Designing a minibinder against a flavodoxin-like protein

The binder covered a surface made of exposed hydrophobic loops and neighbouring arginine-rich helices on a flavodoxin-like domain-containing protein from Nocardioidaceae. All structures and binding effects described here were computed, and none was measured in a laboratory.

Target sequence: MRGVVVYESMFGNTEQVARAIAAGLADANAEAASVDVGHLVADDLVGCDLLVVGAPTHVFSLSRVRTREDAVRQGADPNRARTGVREWLGTLDTAFPHAHDRPPAAVFDTRAHQTRHLPGSASGRTGRVLRARGFSIVDRASFFVLDLKGPLAEGELDRARAWGRSLSDSAGADGAPPQDQRLR

Starting binder, a three-helix design of 63 residues: YEPSEDMKELIAEVREAYERGGLNKGMIREMIAFTDKYLSYVKDTEEAEDFKIFREFLRKLLQ

Each variant was compared with the baseline, meaning the best design up to that point. Replacements were always in the binder.

Changing glutamate 9 to tyrosine, in helix 1, reduced predicted binding. Glu9 had formed salt bridges with the target's Arg125 and Arg128. Tyrosine lay against both but could not balance their charge, which probably explained the loss.

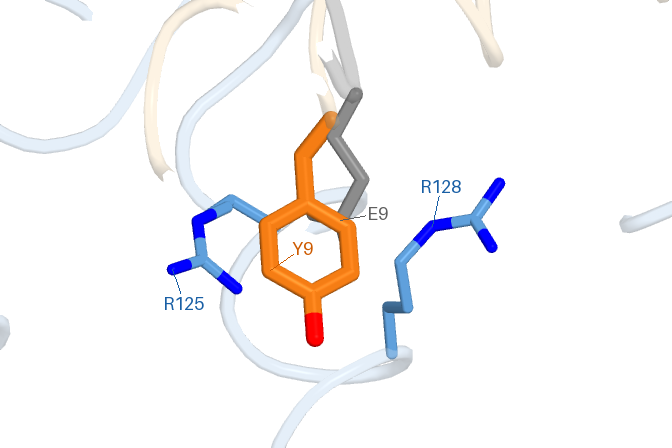
Glutamate 9 to tyrosine beside target Arg125 and Arg128, with the old side chain gray, the new one orange and target residues blue. In every panel, a dashed line is a polar contact in that particular model; the text goes by what most predictions agree on, which may be fewer bonds.

With glutamate 47 to arginine, in helix 3, predicted affinity decreased sharply. Glu47 had rested against the target's Arg64 and Arg66, pairing with the charge of Arg64. The variant could not be placed reliably, plausibly because attraction had become repulsion.

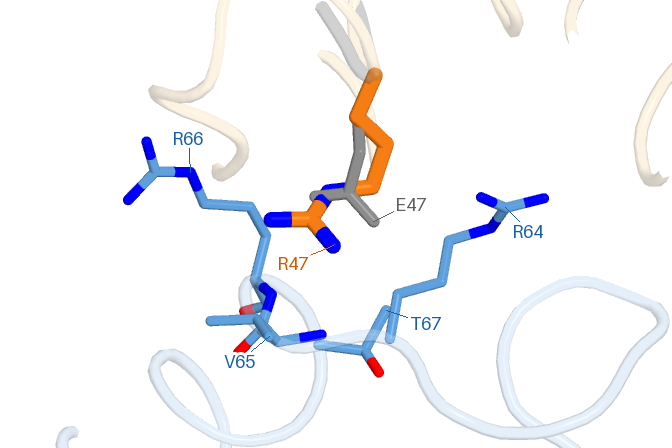
Glutamate 47 to arginine, overlaid on the baseline pose near target Arg64 and Arg66.

A variant combining glutamate 9 to alanine, phenylalanine 34 to serine and tyrosine 41 to arginine underperformed in silico. Ala9 gave up its predecessor's salt bridges. In helix 2, Ser34 kept the target's Phe60 but no longer reached Gln114 or Thr115, while Arg41 turned a contact with target Asp70 into a salt bridge. The losses apparently outweighed that gain, though their shares could not be separated.

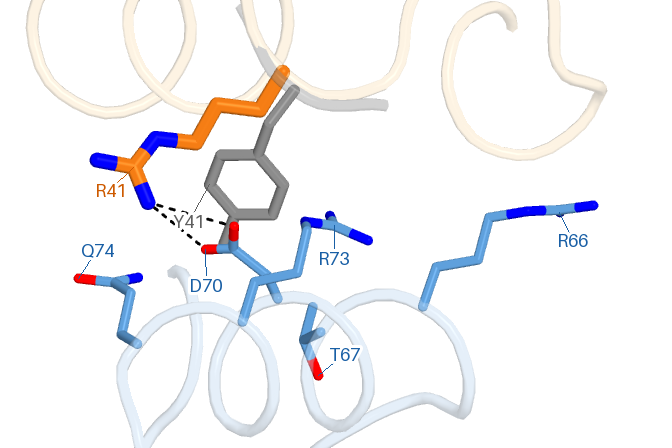
Tyrosine 41 to arginine, with target Arg66, Thr67 and Asp70.

Replacing glutamate 30 with proline made a far poorer predicted binder. Glu30 had leaned on the target's Leu118, whereas proline made no lasting contact. Proline lacks a backbone amide hydrogen, so it may also have disturbed helix 2.

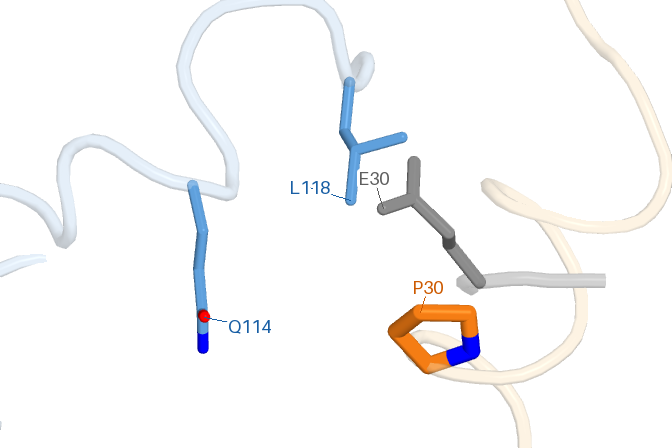
Glutamate 30 to proline, near target Gln114 and Leu118.

The modelled interaction got weaker with threonine 45 to glutamine, in the loop after helix 2. Neither side chain consistently touched the target. Elsewhere, the binder's Tyr38 gained a hydrogen bond to target His58 but lost Thr67, and Tyr41 lost Asp70. These mixed changes did not clearly explain the result.

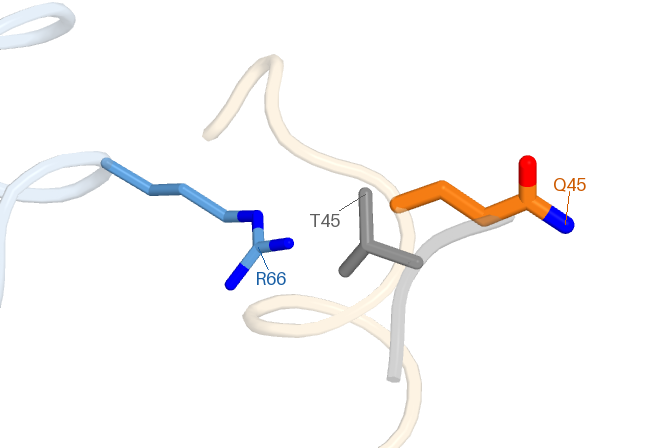
Threonine 45 to glutamine, near target Arg66.

Glutamate 9 to glutamine, tyrosine 41 to histidine and valine 42 to threonine together reduced predicted binding. Neutral Gln9 only grazed the target's Arg125 and Arg128. His41 lost target Asp70, and Thr42, like the valine before it, just brushed Arg66. The result fitted a preference for an acid at position 9 without isolating it.

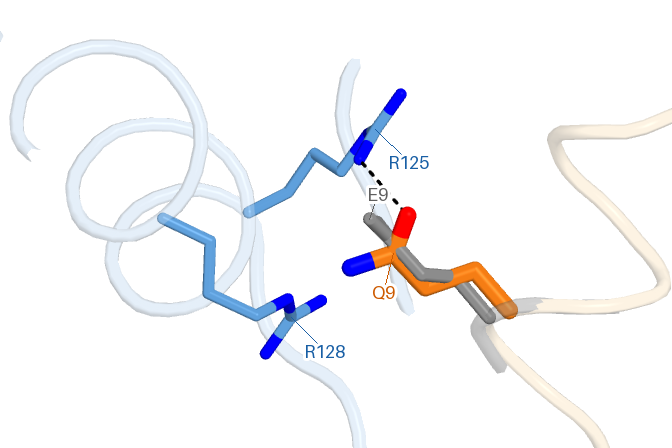
Glutamate 9 to glutamine, with target Arg125 and Arg128.

The combination of aspartate 6 to glutamate, leucine 23 to serine and tyrosine 38 to leucine underperformed badly in silico. Asp6 had paired with the target's Arg86 and Arg125, Leu23 had covered Pro119 from a loop, and Tyr38 had met Val59 and Thr67. No dependable binding pose emerged, so the new contacts were unknown.

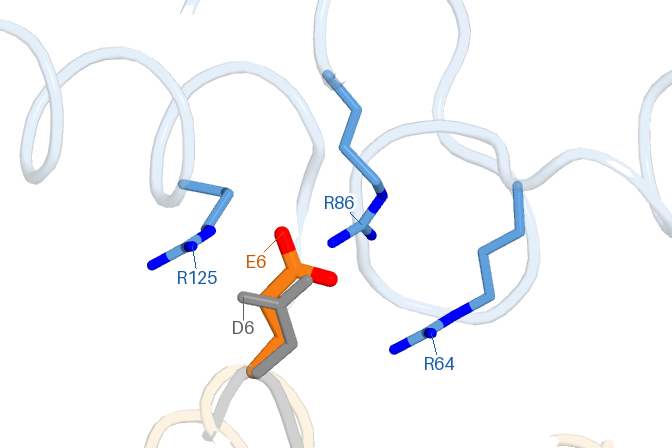
Aspartate 6 to glutamate, overlaid on the baseline pose with target Arg64, Arg86 and Arg125.

Aspartate 6 to glutamate alone gave a much better predicted binder, which became the baseline. From helix 1, Glu6 kept the salt bridges to the target's Arg86 and Arg125, added another to Arg64 and hydrogen bonded to Ser61. Its extra methylene seemingly carried the charge deeper into this basic cluster. The previous variant's trouble therefore probably came from position 23, position 38 or both.

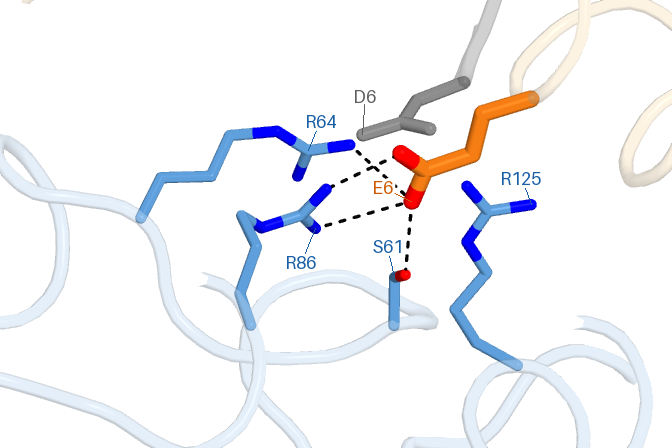
Aspartate 6 to glutamate among target Ser61, Arg64, Arg86 and Arg125.

Predicted affinity decreased steeply with phenylalanine 51 to isoleucine, in helix 3. The ring had touched the target's Val59 and Arg64, but isoleucine reached only Val59. The binder shifted, and Glu6 lost its bonds to target Ser61, Arg64 and Arg86. The ring may thus have positioned the whole bundle.

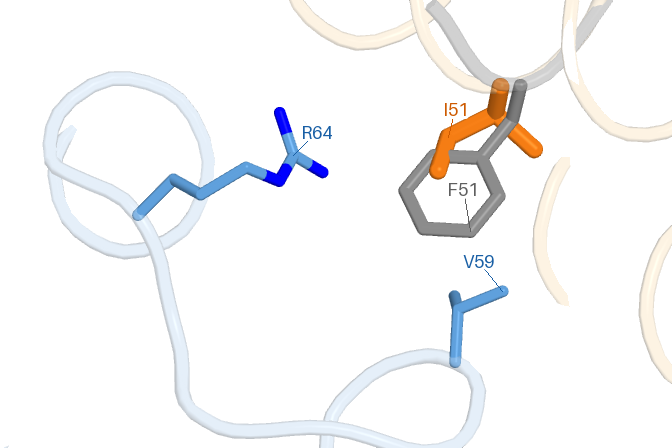
Phenylalanine 51 to isoleucine beside target Val59 and Arg64, with the old binder overlaid on the new pose.

Leucine 10 to isoleucine, glutamate 13 to glutamine and tyrosine 38 to isoleucine greatly weakened the modelled interaction. Leu10 had sat against the target's Phe60, Glu13 had engaged Pro119, the Gly120 backbone and Arg128, and Tyr38 had spanned Val59, Arg64 and Thr67. The variant's placement was too uncertain to single out a cause, although beta-branched residues generally suit helices less well than leucine.

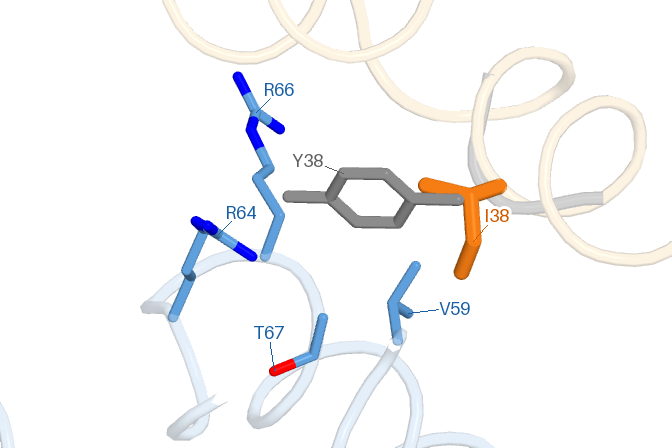
Tyrosine 38 to isoleucine, overlaid on the baseline pose near target Val59, Arg64 and Thr67.

A variant carrying glutamate 6 to glutamine, leucine 23 to phenylalanine and glutamate 30 to tyrosine was a far poorer predicted binder. Gln6 hydrogen bonded to the target's Arg64 and Arg86 but made no salt bridges and lost Ser61. Phe23 and Tyr30 kept their predecessors' contacts and added target Leu118 and Thr115, respectively. The missing charge was the likeliest cause, though it was not tested alone.

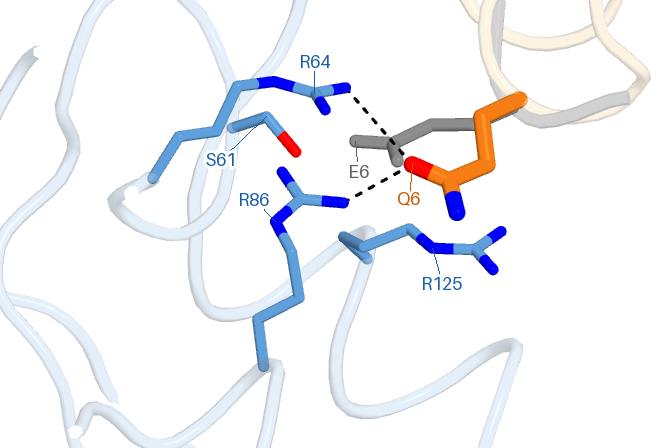
Glutamate 6 to glutamine, with target Ser61, Arg64, Arg86 and Arg125.

After glutamate 13 to arginine, in helix 1, predicted binding was greatly reduced. Arg13 still touched the target's Pro119, but lost the Gly120 hydrogen bond and put a positive charge beside Arg128. Repulsion plausibly drove the accompanying shift in pose, which pulled the binder's Leu23 and Met27 off target Pro119 and Leu118.

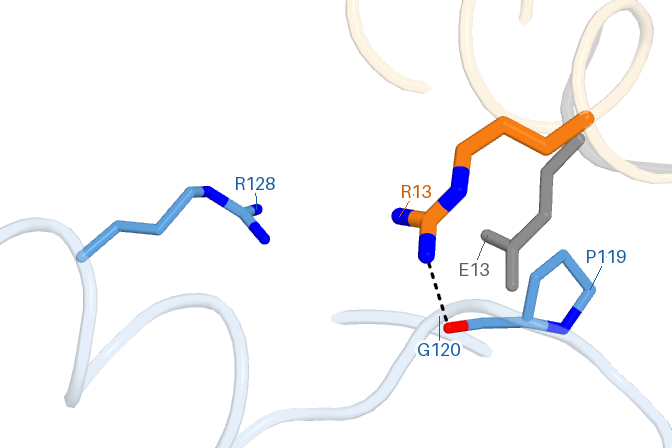
Glutamate 13 to arginine near target Pro119, Gly120 and Arg128, with the old binder overlaid on the new pose.

Alanine 17 to lysine, glutamate 30 to aspartate and phenylalanine 51 to methionine together caused a large decrease in predicted affinity. The original residues had skimmed the target's Pro119, met Leu118 and covered Val59 and Arg64, respectively. The new interface could not be modelled with confidence. Losing the Phe51 ring was a reasonable suspect, given the isoleucine result.

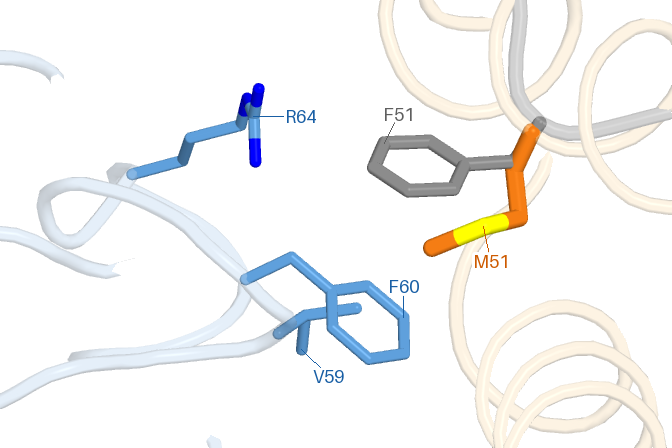
Phenylalanine 51 to methionine, overlaid on the baseline pose by target Val59, Phe60 and Arg64.

Methionine 27 to arginine, in helix 2, left predicted binding essentially unchanged, and the baseline kept methionine. Both residues lay along the target's His117 and Leu118. Arginine's long aliphatic stem presumably stood in for methionine.

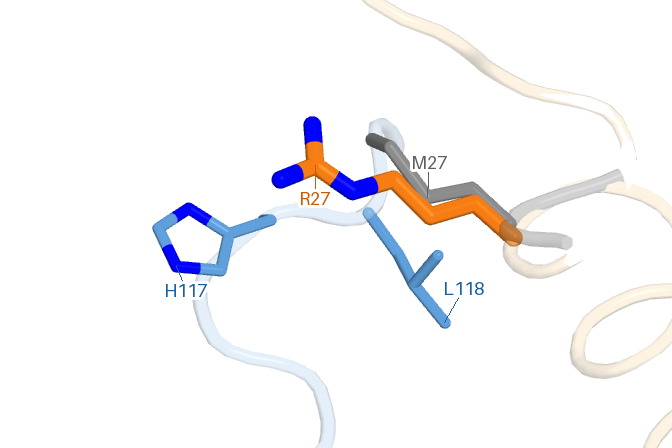
Methionine 27 to arginine against target His117 and Leu118.

A variant with glutamate 9 to aspartate, lysine 37 to arginine and tyrosine 38 to phenylalanine outperformed the baseline in silico and replaced it. Asp9 preserved the salt bridges to the target's Arg125 and Arg128, and Phe38 kept Val59, Arg64 and Thr67 without needing a hydroxyl. In helix 2, Arg37 paired with target Asp70, where lysine had made no stable contact, while the binder's Glu13 lost its bridge to Arg128. The new ion pair was a plausible source of the gain, but no replacement was isolated.

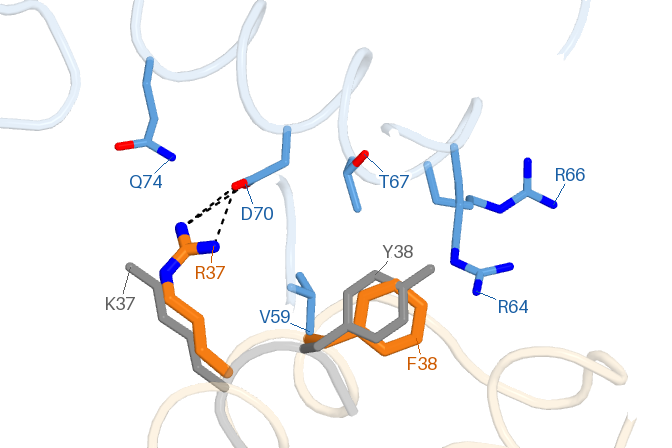
Tyrosine 38 to phenylalanine and lysine 37 to arginine, with target Val59, Arg64, Thr67 and Asp70.

The modelled interaction got much weaker with alanine 17 to glutamate, methionine 27 to isoleucine and phenylalanine 51 to glycine. Ala17 had been at the edge of the target's Pro119, Met27 against His117 and Leu118, and Phe51 against Val59. No trustworthy pose remained. Glycine removed the ring and may have loosened helix 3, though the other replacements could have contributed.

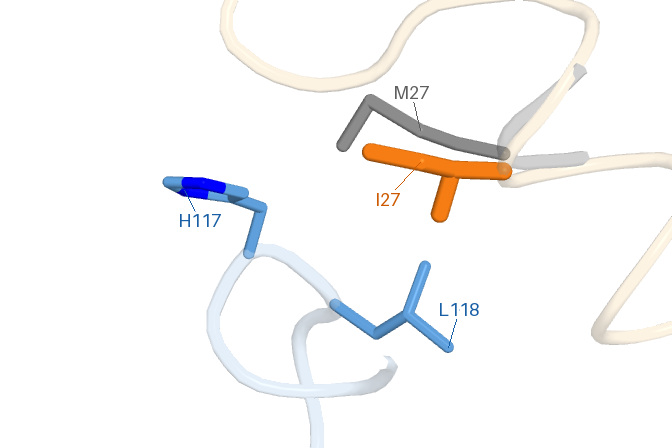
Methionine 27 to isoleucine, overlaid on the baseline pose near target His117 and Leu118.

The best design overall carried aspartate 6 to glutamate, glutamate 9 to aspartate, lysine 37 to arginine and tyrosine 38 to phenylalanine. It was a much better predicted binder than the start, with a confidently modelled interface.

Final sequence: YEPSEEMKDLIAEVREAYERGGLNKGMIREMIAFTDRFLSYVKDTEEAEDFKIFREFLRKLLQ

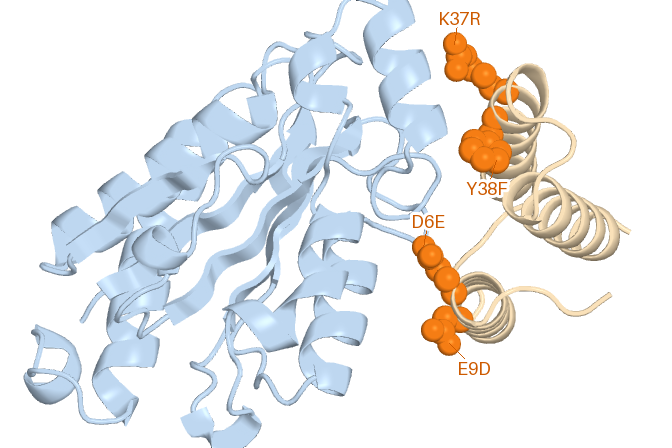
The final complex, with the target pale blue, the binder pale orange and side chains differing from the start as orange spheres.

Overall, the predictions favored acids facing the target's arginines: glutamate at binder position 6 for Arg64, Arg86 and Arg125, either acid at 9 for Arg125 and Arg128, and glutamates at 13 and 47. Arginine at 37 suited the target's Asp70, and a long side chain at 27 suited His117 and Leu118.

The favored design also kept hydrophobic cover: binder Leu10, Met31, Phe34 and Phe54 around target Phe60, Val14 and Leu23 over Pro119, and aromatic rings at 38 and 51 against Val59. Several of these were never varied alone, so their roles rested mainly on modelled contacts. The predictions argued against positive charge at 13 or 47, neutral residues at 6 or 9, proline at 30, glutamine at 45, and giving up the ring at 51 or, less certainly, at 38.